Researcher: How does a small helical protein cover exposed hydrophobic side chains while also accommodating the polar and charged groups around them? That is the problem at this site on a bacterial restriction endonuclease subunit S.

The target sequence, possibly a single domain, is: MSEWKTYKLGEICSDISYGYTESASLETVGPKFLRITDIQYDFISWDKVPYCPITKENHKKYKLEIGDIVIARTGASTGATAIFKDEGIDAVFASYLIRYKIDKEIAYPFYIGQLLKSALWGSYVASIIGGSAQPGANAKQFADFEFPLPDFATQTQIAQILTSLDEK

The starting 68-residue minibinder is: MKPLKKIILIALFLILLKRADDFVRRYRKAYSSGGPTPEEIKEFIKGFIELEESVEKFAKIIFKLFFR

Folding the sequences together gives this model.
């Protein structure tokens, strides 16, 4: 029937980028500035996310789009992930996050978002940080996470099942 | 690392079970804080039906991929 092909996370991404370095502002001076502290839960409280003073050029470069996945690269929450799904939110992401833009011709972003919440991802991250007192990882180390991937229809089915309870 | 197909599906199923547990806890919390409204009761019943359906759908995907 359907054959599962093995990929590395980096192989299913169209772009991998580190975040923008800037001081957050409480004043409405640009887009929302998503930070490592804002992705500690299964949801983002956008009303508590500050703003980013940013040029038009950098705003375009660091803008989050629906389906983009961010991964925390340092601190106690190294390996924490979130997927951007908030229609109507204008956001950029901060330097302690890495953005993994999923190639939608290969993978369904919301399936990958769920996979990166699994215990398999948690185990992988633990193996690359090795119990360090100051945990951290780079974009390549996260991109080397390897997994079998079903066909797109199966990915969509599983993602829809897994997210159906989140809205209740 | 040998094919992780079964392990991936089990890991994803455990996510579903965790979300089901979280949903049940929210229901119990609403009940103990003075009880839900009739509208909330309807929503909880609908949610429990969706939970059962989601678990059944996922189990069928697992069965079809491993036992067909």
């Amino acid at each position: 029937m359907s054959e599962w092909k093995t990929y590395k996370l980096g192989e299913i991404c169209s772009d991998i980028s580190y975040g923008y370095t800037e001081s957050a502002s409480l004043e409405t001076v640009g887009p929302k500035f998503l930070r490592i502290t804002d992705i500690q839960y299964d949801f983002i409280s956008w009303d508590k996310v500050p703003y980013c003073p940013i040029t038009k050029e950098n705003h375009k470069k660091y803008k989050l789009e629906i389906g983009d996945i961010v991964i925390a690269r340092t601190g106690a929450s190294t390996g924490a992930t979130a997927i951007f799904k908030d229609e109507g939110i204008d956001a950029v992401f901060a330097s302690y996050l890495i953005r993994y833009k999923i190639d939608k011709e290969i993978a369904y972003p919301f399936y990958i978002g769920q996979l990166l919440k699994s215990a398999l991802w948690g185990s992988y991250v633990a193996s690359i940080i090795g119990g360090s007192a100051q945990p951290g990882a780079n974009a390549k180390q996260f991109a080397d996470f390897e997994f079998p991937l079903p066909d797109f229809a199966t990915q969509t089915q599983i993602a829809q099942i897994l997210t159906s309870l989140d809205e209740k | 690392m040998k094919p992780l197909k079964k392990i991936i599906l089990i890991a994803l199923f455990l996510i579903l079970l965790k979300r089901a547990d979280d949903f049940v806890r929210r229901y119990r919390k609403a009940y103990s804080s003075g009880g839900p409204t009739p509208e909330e009761i309807k929503e909880f019943i609908k949610g429990f039906i969706e939970l059962e359906e989601s678990v059944e759908k996922f189990a069928k995907i697992i069965f079809k991929l491993f036992f067909r």

Modeller: All structures and binding effects here are model predictions, so experiments might show something different. Two binder helices lie across a surface running from the target's Trp4 and Pro148 to its Leu162, Leu165 and Asp166.

Researcher: In the binder, change Lys5 to Leu and Leu51 to Glu. The originals rest on target Trp4 and Leu165, respectively. What is the impact on binding strength?

Modeller: Predicted strength decreases sharply, and no reliable bound arrangement emerges. A charge beside target Leu165 may be costly, though the two mutations cannot be separated.

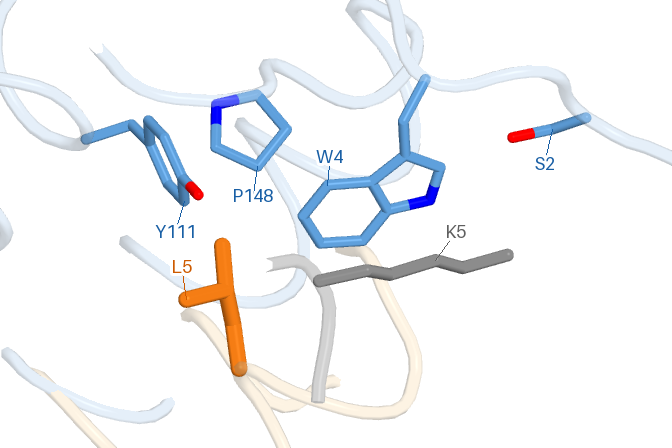
Lys5 to Leu near target Trp4 and Pro148, with the old side chain gray, the new one orange and target residues blue. These views use one predicted model apiece and draw its polar contacts as dashes; the discussion ignores those that don't recur across predictions.

Researcher: Binder Arg26 hydrogen-bonds to the backbone of target Lys168. Should I expect Arg26 to Asp to boost binding?

Modeller: No, expect a steep decline, with the binder's placement uncertain. Aspartate is short, oppositely charged and unable to donate that hydrogen bond, so it probably suits the target's acidic tail poorly.

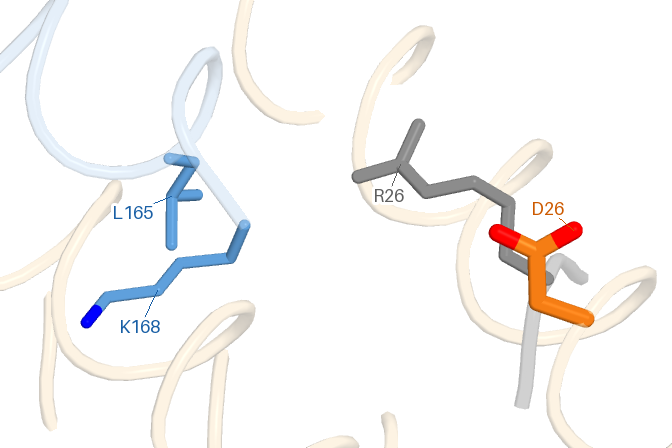
Arg26 to Asp near target Leu165 and Lys168.

Researcher: Binder Leu4 touches target Pro148. Binder Arg19 hydrogen-bonds to the target's Gln114 and Leu162 backbone, touches Leu165 and salt-bridges Asp166. Do Leu4 to Ala and Arg19 to Lys leave affinity intact?

Modeller: Predicted affinity actually increases, making this the working design. Ala4 still reaches target Pro148, and Lys19 keeps the backbone bond and salt bridge, although binder Asp22 now sits near the like-charged target Asp42. The smaller side chains may fit more easily, but neither earns individual credit.

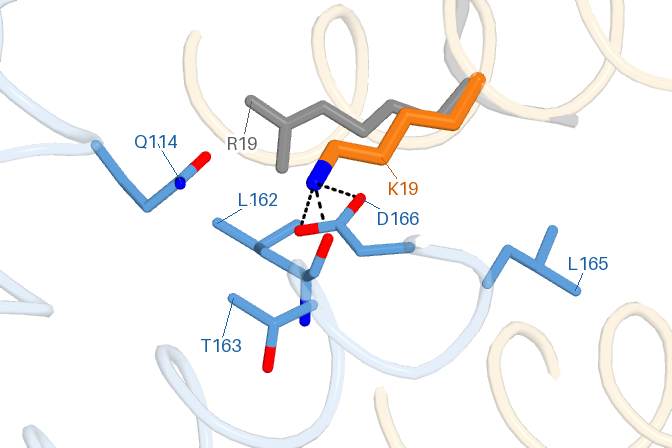
Arg19 to Lys near target Gln114, Leu162 and Asp166.

Researcher: Identify the impact of Ile15 to Leu, Gly35 to Lys and Ser54 to Gln. Ile15 touches target Gln114, Lys117 and Ser118, Gly35 is in a loop without a steady partner, and Ser54 hydrogen-bonds to target Ser164.

Modeller: Computed binding strength increases, and all three carry forward. Leu15 trades target Ser118 for Leu162, Gln54 lies against target Ile161 and Ser164, and Lys35 stays unengaged. Binder Leu12 and Leu16 gain hydrophobic contacts, which may help outweigh the loss of Lys19's backbone bond.

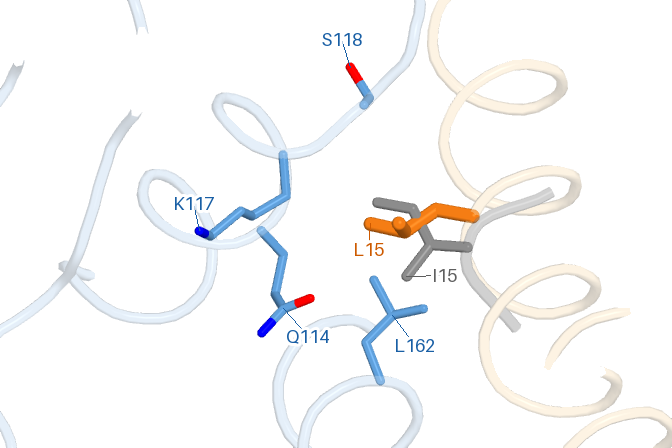
Ile15 to Leu near target Gln114, Lys117, Ser118 and Leu162.

Researcher: Should I expect a boost from Leu9 to Gln, Leu16 to Ile and Lys19 to Arg? Leu9 touches target Trp4, and Leu16 covers target Ile161, Leu162 and Leu165. Lys19 links target Gln114 and Asp166 while lying along Leu162 and Leu165.

Modeller: No, expect a large decline, with no convincing complex. The starting design accommodates Arg19, so suspicion falls more on polar Gln9 or on Ile16, which branches close to the backbone.

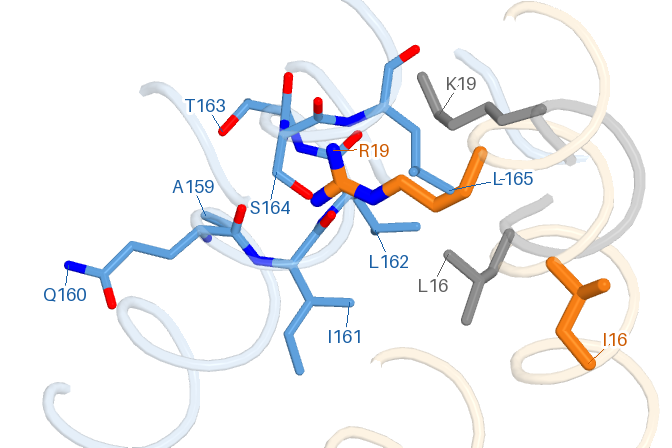
Lys19 to Arg and Leu16 to Ile near target Ile161, Leu162 and Leu165.

Researcher: Do Ala11 to Glu, Lys19 to Tyr and Phe58 to Ile leave affinity intact? Ala11 grazes target Ser118 and Leu120, Lys19 holds target Gln114 and Asp166, and Phe58 meets target Ile158 and Ile161.

Modeller: No, modelled affinity drops heavily, and the new contacts are unresolved. Tyrosine cannot form the salt bridge, which is one plausible cause among several.

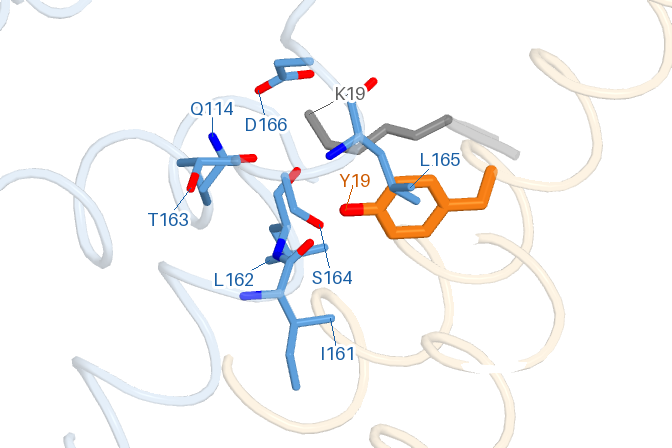
Lys19 to Tyr near target Gln114, Leu162 and Asp166.

Researcher: What is the impact of Met1 to Tyr, Leu16 to Gln and Ala20 to Phe? Met1 and Ala20 just brush target Glu146 and Leu165, respectively, while Leu16 sits on target Ile161, Leu162 and Leu165.

Modeller: Predicted binding strength decreases greatly, without a dependable docking position. An amide probably suits that hydrophobic patch poorly, and Phe20 might add crowding.

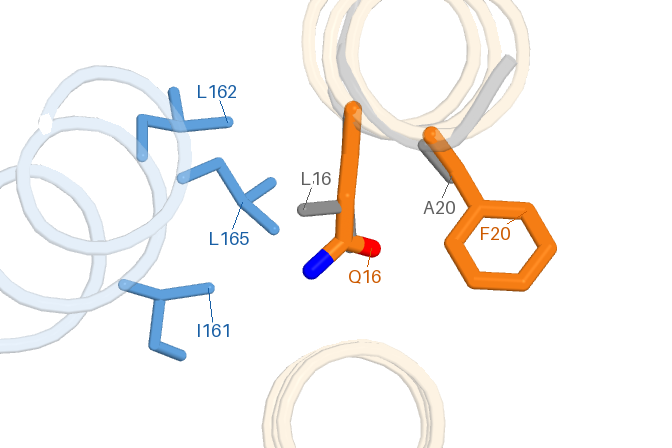
Leu16 to Gln and Ala20 to Phe near target Ile161, Leu162 and Leu165.

Researcher: Binder Leu12 nestles against target Tyr111 and Leu115. Should Leu12 to Met boost binding?

Modeller: No, expect little change. Methionine keeps both partners and adds target Gln114, apparently filling the same hydrophobic role. The working design retains leucine.

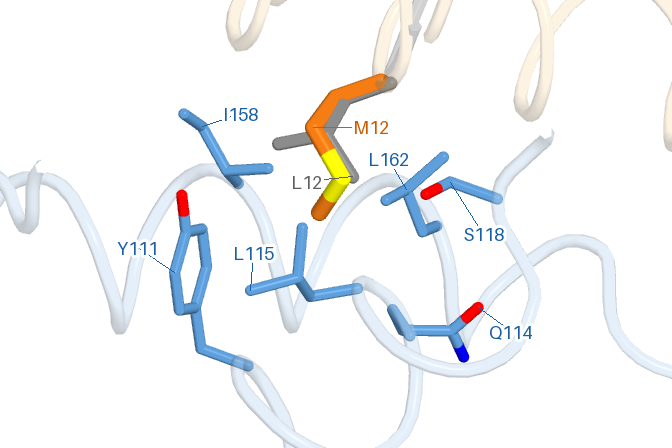
Leu12 to Met near target Tyr111, Gln114 and Leu115.

Researcher: Now pair Leu12 to Met with Ala4 to Gly, where alanine lightly touches target Pro148. Is affinity intact?

Modeller: No, computed affinity drops steeply, and the binder has no well-defined placement. Since Met12 alone is tolerated, glycine is implicated, at least in this combination. It may loosen the first helix as well as remove a small contact.

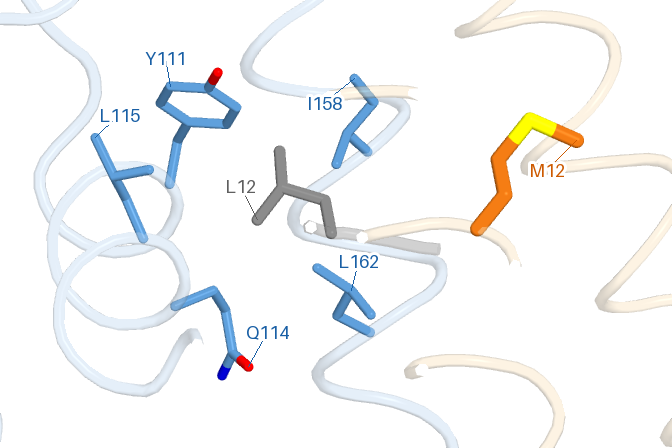
Leu12 to Met near target Tyr111, Leu115 and Ile158.

Researcher: Binder Pro3, early in the first helix, contacts target Leu120. Identify the impact of Pro3 to Ala.

Modeller: Predicted binding strength is essentially unaffected. Ala3 has no lasting target contact, suggesting that proline's contributes little. The mutation is not adopted.

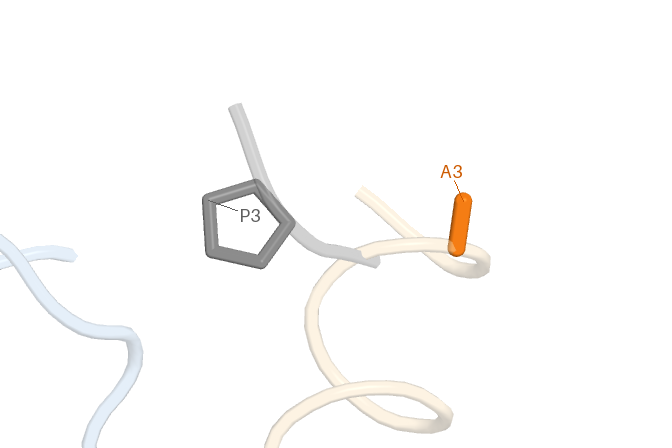
Pro3 to Ala, with no target residue close enough to draw.

Researcher: Should I expect a boost from Lys5 to Ser, Ala11 to Leu and Lys19 to Asn? Lys5 lies on target Trp4, Ala11 skims target Ser118 and Leu120, and Lys19 engages target Gln114 and Asp166.

Modeller: No, expect a severe decline, with no trustworthy interface. Serine and asparagine lack lysine's reach and charge, and Leu11 may crowd the target. Any of these could contribute.

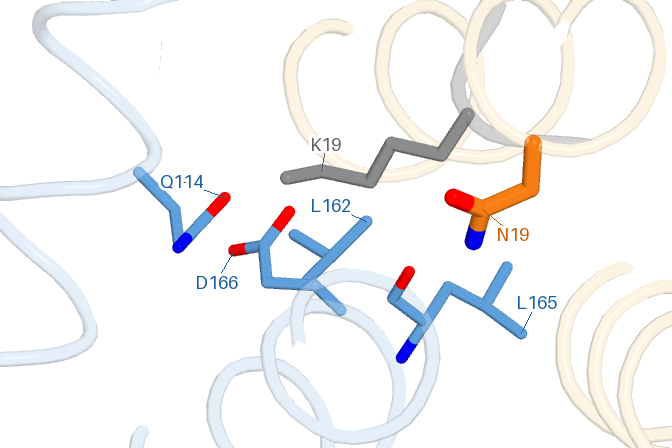
Lys19 to Asn near target Gln114, Leu165 and Asp166.

Researcher: Do Lys5 to Met, Leu9 to Gly and Leu65 to Met leave affinity intact? All three originals touch target Trp4, Leu65 only faintly while also grazing target Thr154.

Modeller: Yes, predicted affinity is about the same, and the working design stands. Met5 and Met65 contact target Trp4, and Met5 also reaches Pro148. Gly9 loses contact, and binder Ile8 and Leu12 shed some packing, so gains and losses may cancel.

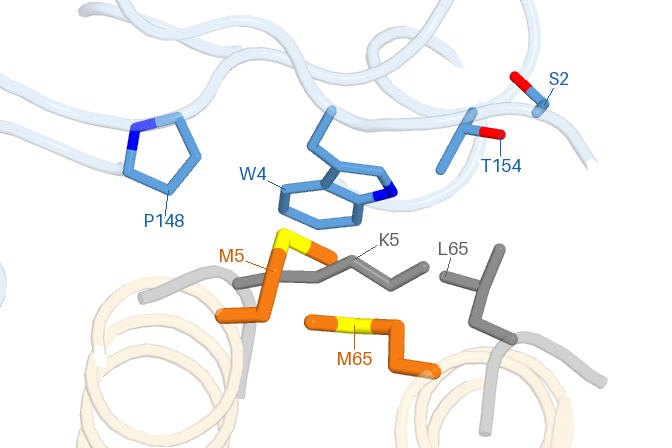
Lys5 to Met and Leu65 to Met near target Trp4 and Pro148.

Researcher: What is the impact of Ile7 to Phe, Leu9 to Gln and Leu51 to Phe? Ile7 brushes target Leu120, Leu9 meets target Trp4, and Leu51 meets target Leu165.

Modeller: Modelled binding strength decreases. Phe51 keeps its partner, but neither Phe7 nor Gln9 holds one. Binder Leu12 also leaves target Tyr111 and Leu115, and Leu15 leaves target Leu162. The cost may be lost packing with little compensation.

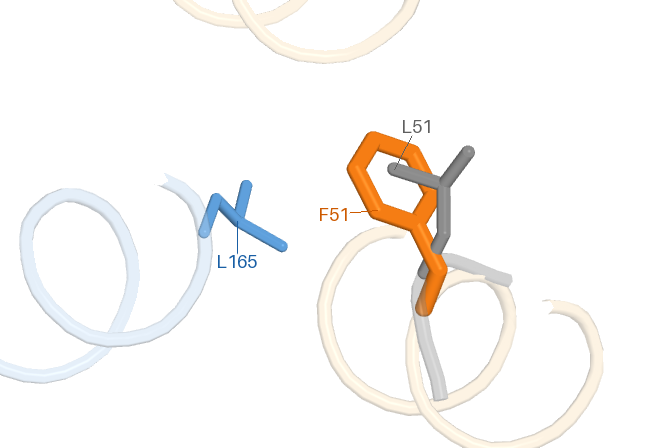
Leu51 to Phe near target Leu165.

Researcher: Binder Phe58, on the second helix, touches target Ile158 and Ile161. Should Phe58 to Met boost binding?

Modeller: Yes, a boost is predicted, and Met58 joins the working design. It keeps both partners and also reaches target Leu162. A flexible chain probably follows this knobbly aliphatic surface better than a rigid ring.

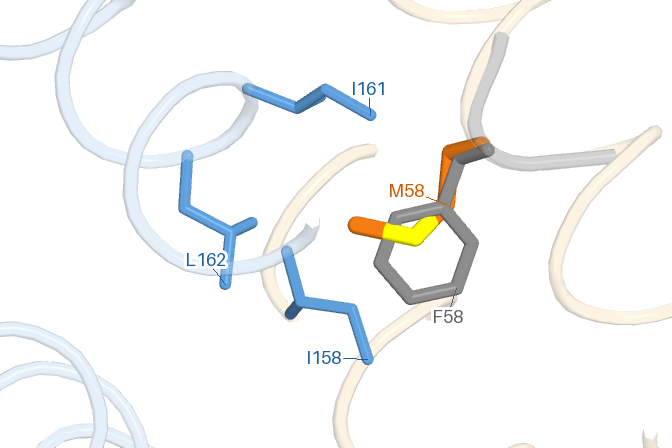
Phe58 to Met near target Ile158, Ile161 and Leu162.

Researcher: Do Leu51 to Val, Gln54 to Leu and Arg68 to Gly preserve affinity? Leu51 and Gln54 currently touch target Leu165, and Arg68 grazes target Met1.

Modeller: Yes, computed affinity is roughly intact, though the mutant is not carried forward. Val51 retains target Leu165, and Leu54 covers target Ile161, Ser164 and Leu165. Binder Arg26 loses a salt bridge to target Glu167, perhaps offsetting the added packing.

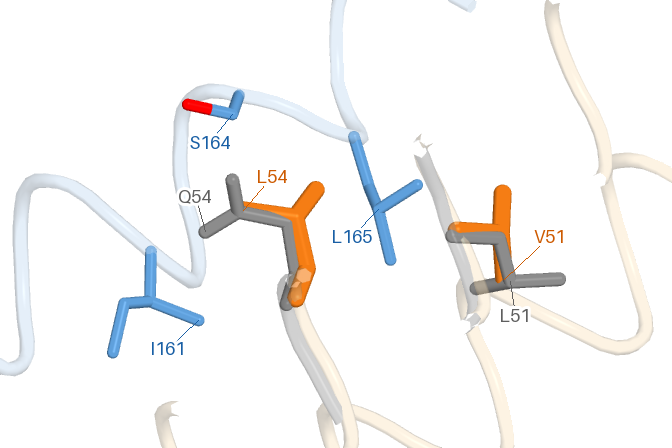
Gln54 to Leu and Leu51 to Val near target Ile161, Ser164 and Leu165.

Researcher: Identify the impact of Ala11 to Arg, Lys19 to Phe and Leu65 to Glu. Ala11 skims target Ser118 and Leu120, Lys19 links target Gln114 and Asp166, and Leu65 rests on target Trp4.

Modeller: Predicted binding strength decreases sharply, leaving the bound geometry in doubt. Phenylalanine can make neither of lysine's polar interactions, a likely cost, although the new charges could also matter.

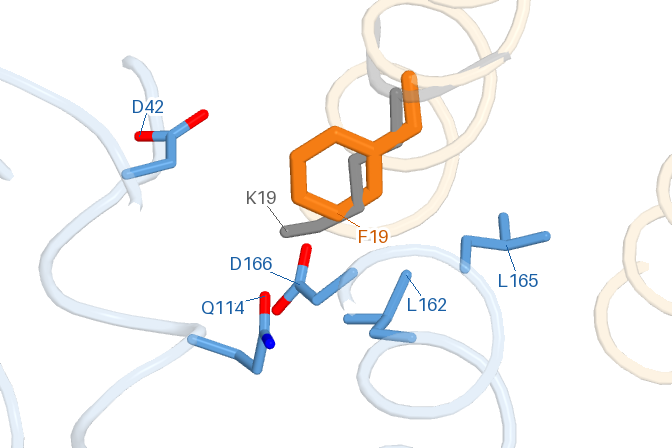
Lys19 to Phe near target Asp42, Gln114 and Asp166.

Researcher: Should I expect a boost from Ile8 to Val, Leu51 to Val and Leu65 to Glu? Ile8 contacts target Trp4, Leu115, Leu120 and Pro148, while Leu51 touches target Leu165 and Leu65 touches target Trp4.

Modeller: Yes, a boost is expected, and all three enter the working design. Val8 keeps target Trp4 and Pro148, and Val51 keeps target Leu165, though binder Gln54 loses it. Glu65 hydrogen-bonds to target Ser2. That bond may repay the reduced packing, but no mutant isolates it. Its acceptance here also makes Glu65 a less likely culprit in the previous mutant.

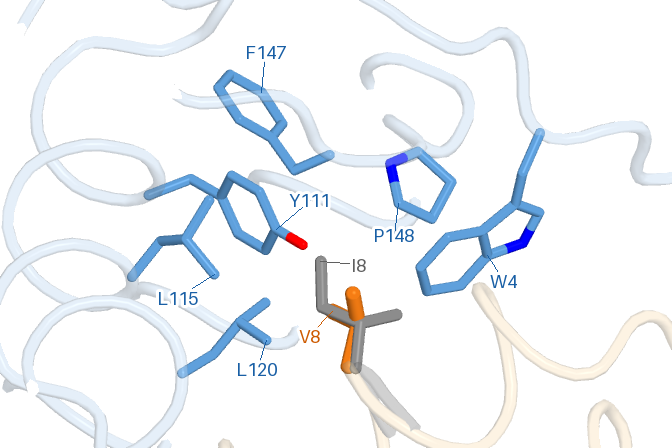
Ile8 to Val near target Trp4, Leu115, Leu120 and Pro148.

Researcher: Binder Ala4 sits against target Pro148, and Gln54 against target Ile161 and Ser164. Do Ala4 to Val and Gln54 to Leu leave affinity intact?

Modeller: No, modelled affinity drops greatly, with no settled binding mode. Leu54 is tolerated in an earlier mutant, so Val4 is the stronger suspect. The starting design accommodates Leu4, which suggests that valine's branching or weak helix preference matters more than size.

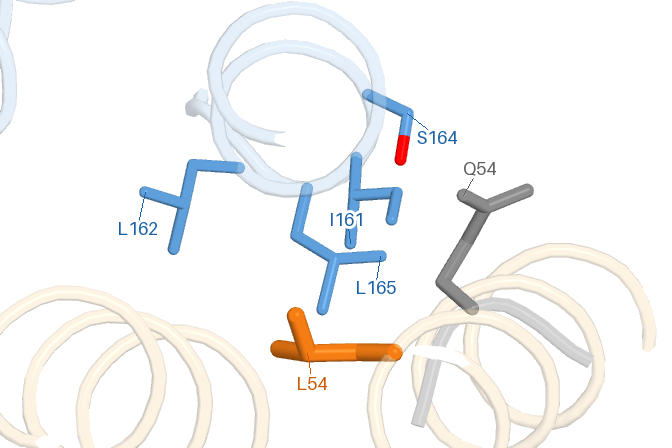
Gln54 to Leu near target Ile161, Ser164 and Leu165.

Researcher: What is the impact of Leu12 to Phe, Leu15 to Tyr and Glu65 to Pro? Leu12 touches target Tyr111, Leu115 and Ile158, Leu15 touches target Gln114, Lys117 and Leu162, and Glu65 bonds to target Ser2.

Modeller: Predicted binding strength decreases steeply. Phe12 broadens its contacts, but Tyr15 retains only target Lys117, Pro65 has no steady partner, and binder Lys19 loses its hydrogen bond to target Gln114. The rings may displace neighbouring side chains, while proline may distort the second helix.

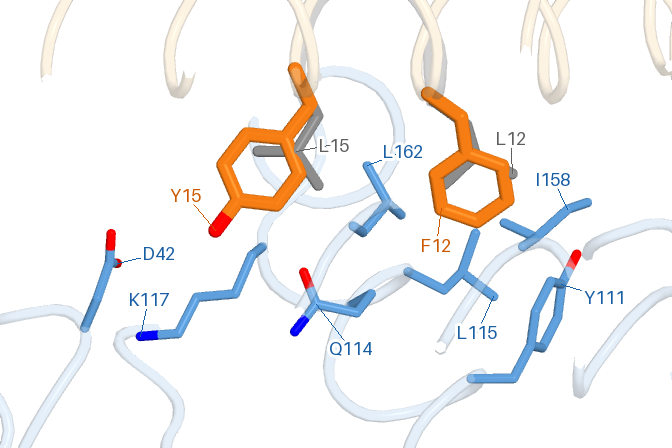
Leu12 to Phe and Leu15 to Tyr near target Tyr111, Gln114, Lys117 and Leu162.

Researcher: Which design comes out best overall?

Modeller: The working design carrying Leu4 to Ala, Ile8 to Val, Ile15 to Leu, Arg19 to Lys, Gly35 to Lys, Leu51 to Val, Ser54 to Gln, Phe58 to Met and Leu65 to Glu. It is predicted to bind far better than the start, with a confidently modelled interface.

Its sequence is: MKPAKKIVLIALFLLLLKKADDFVRRYRKAYSSGKPTPEEIKEFIKGFIEVEEQVEKMAKIIFKEFFR

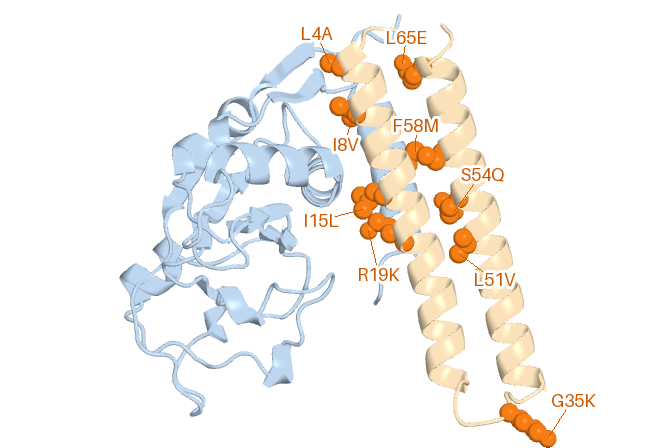
The whole final complex, with the target pale blue, the binder pale orange and side chains that differ from the start as orange spheres.

Researcher: So what does this target want from a binder?

Modeller: The predictions favor a core of medium-sized hydrophobic side chains. Binder Leu12, Leu15, Leu16, Val51, Met58 and Ile61 together cover target Tyr111, Leu115 and the helical face from Ile158 to Leu165. Binder Ala4, Lys5, Val8 and Leu9 cover target Trp4 and Pro148.

Around that core, they favor long polar side chains: Lys19 linking target Gln114 and Asp166, Arg26 beside target Glu167, and possibly Glu65 bonding to target Ser2.

They most clearly disfavor aspartate at binder position 26 and glycine at 4. Less certainly, because the mutations come in groups, they argue against valine at 4, uncharged residues at 19, glutamine or isoleucine at 16, glutamate at 51, aromatic rings at 12 and 15, and proline at 65.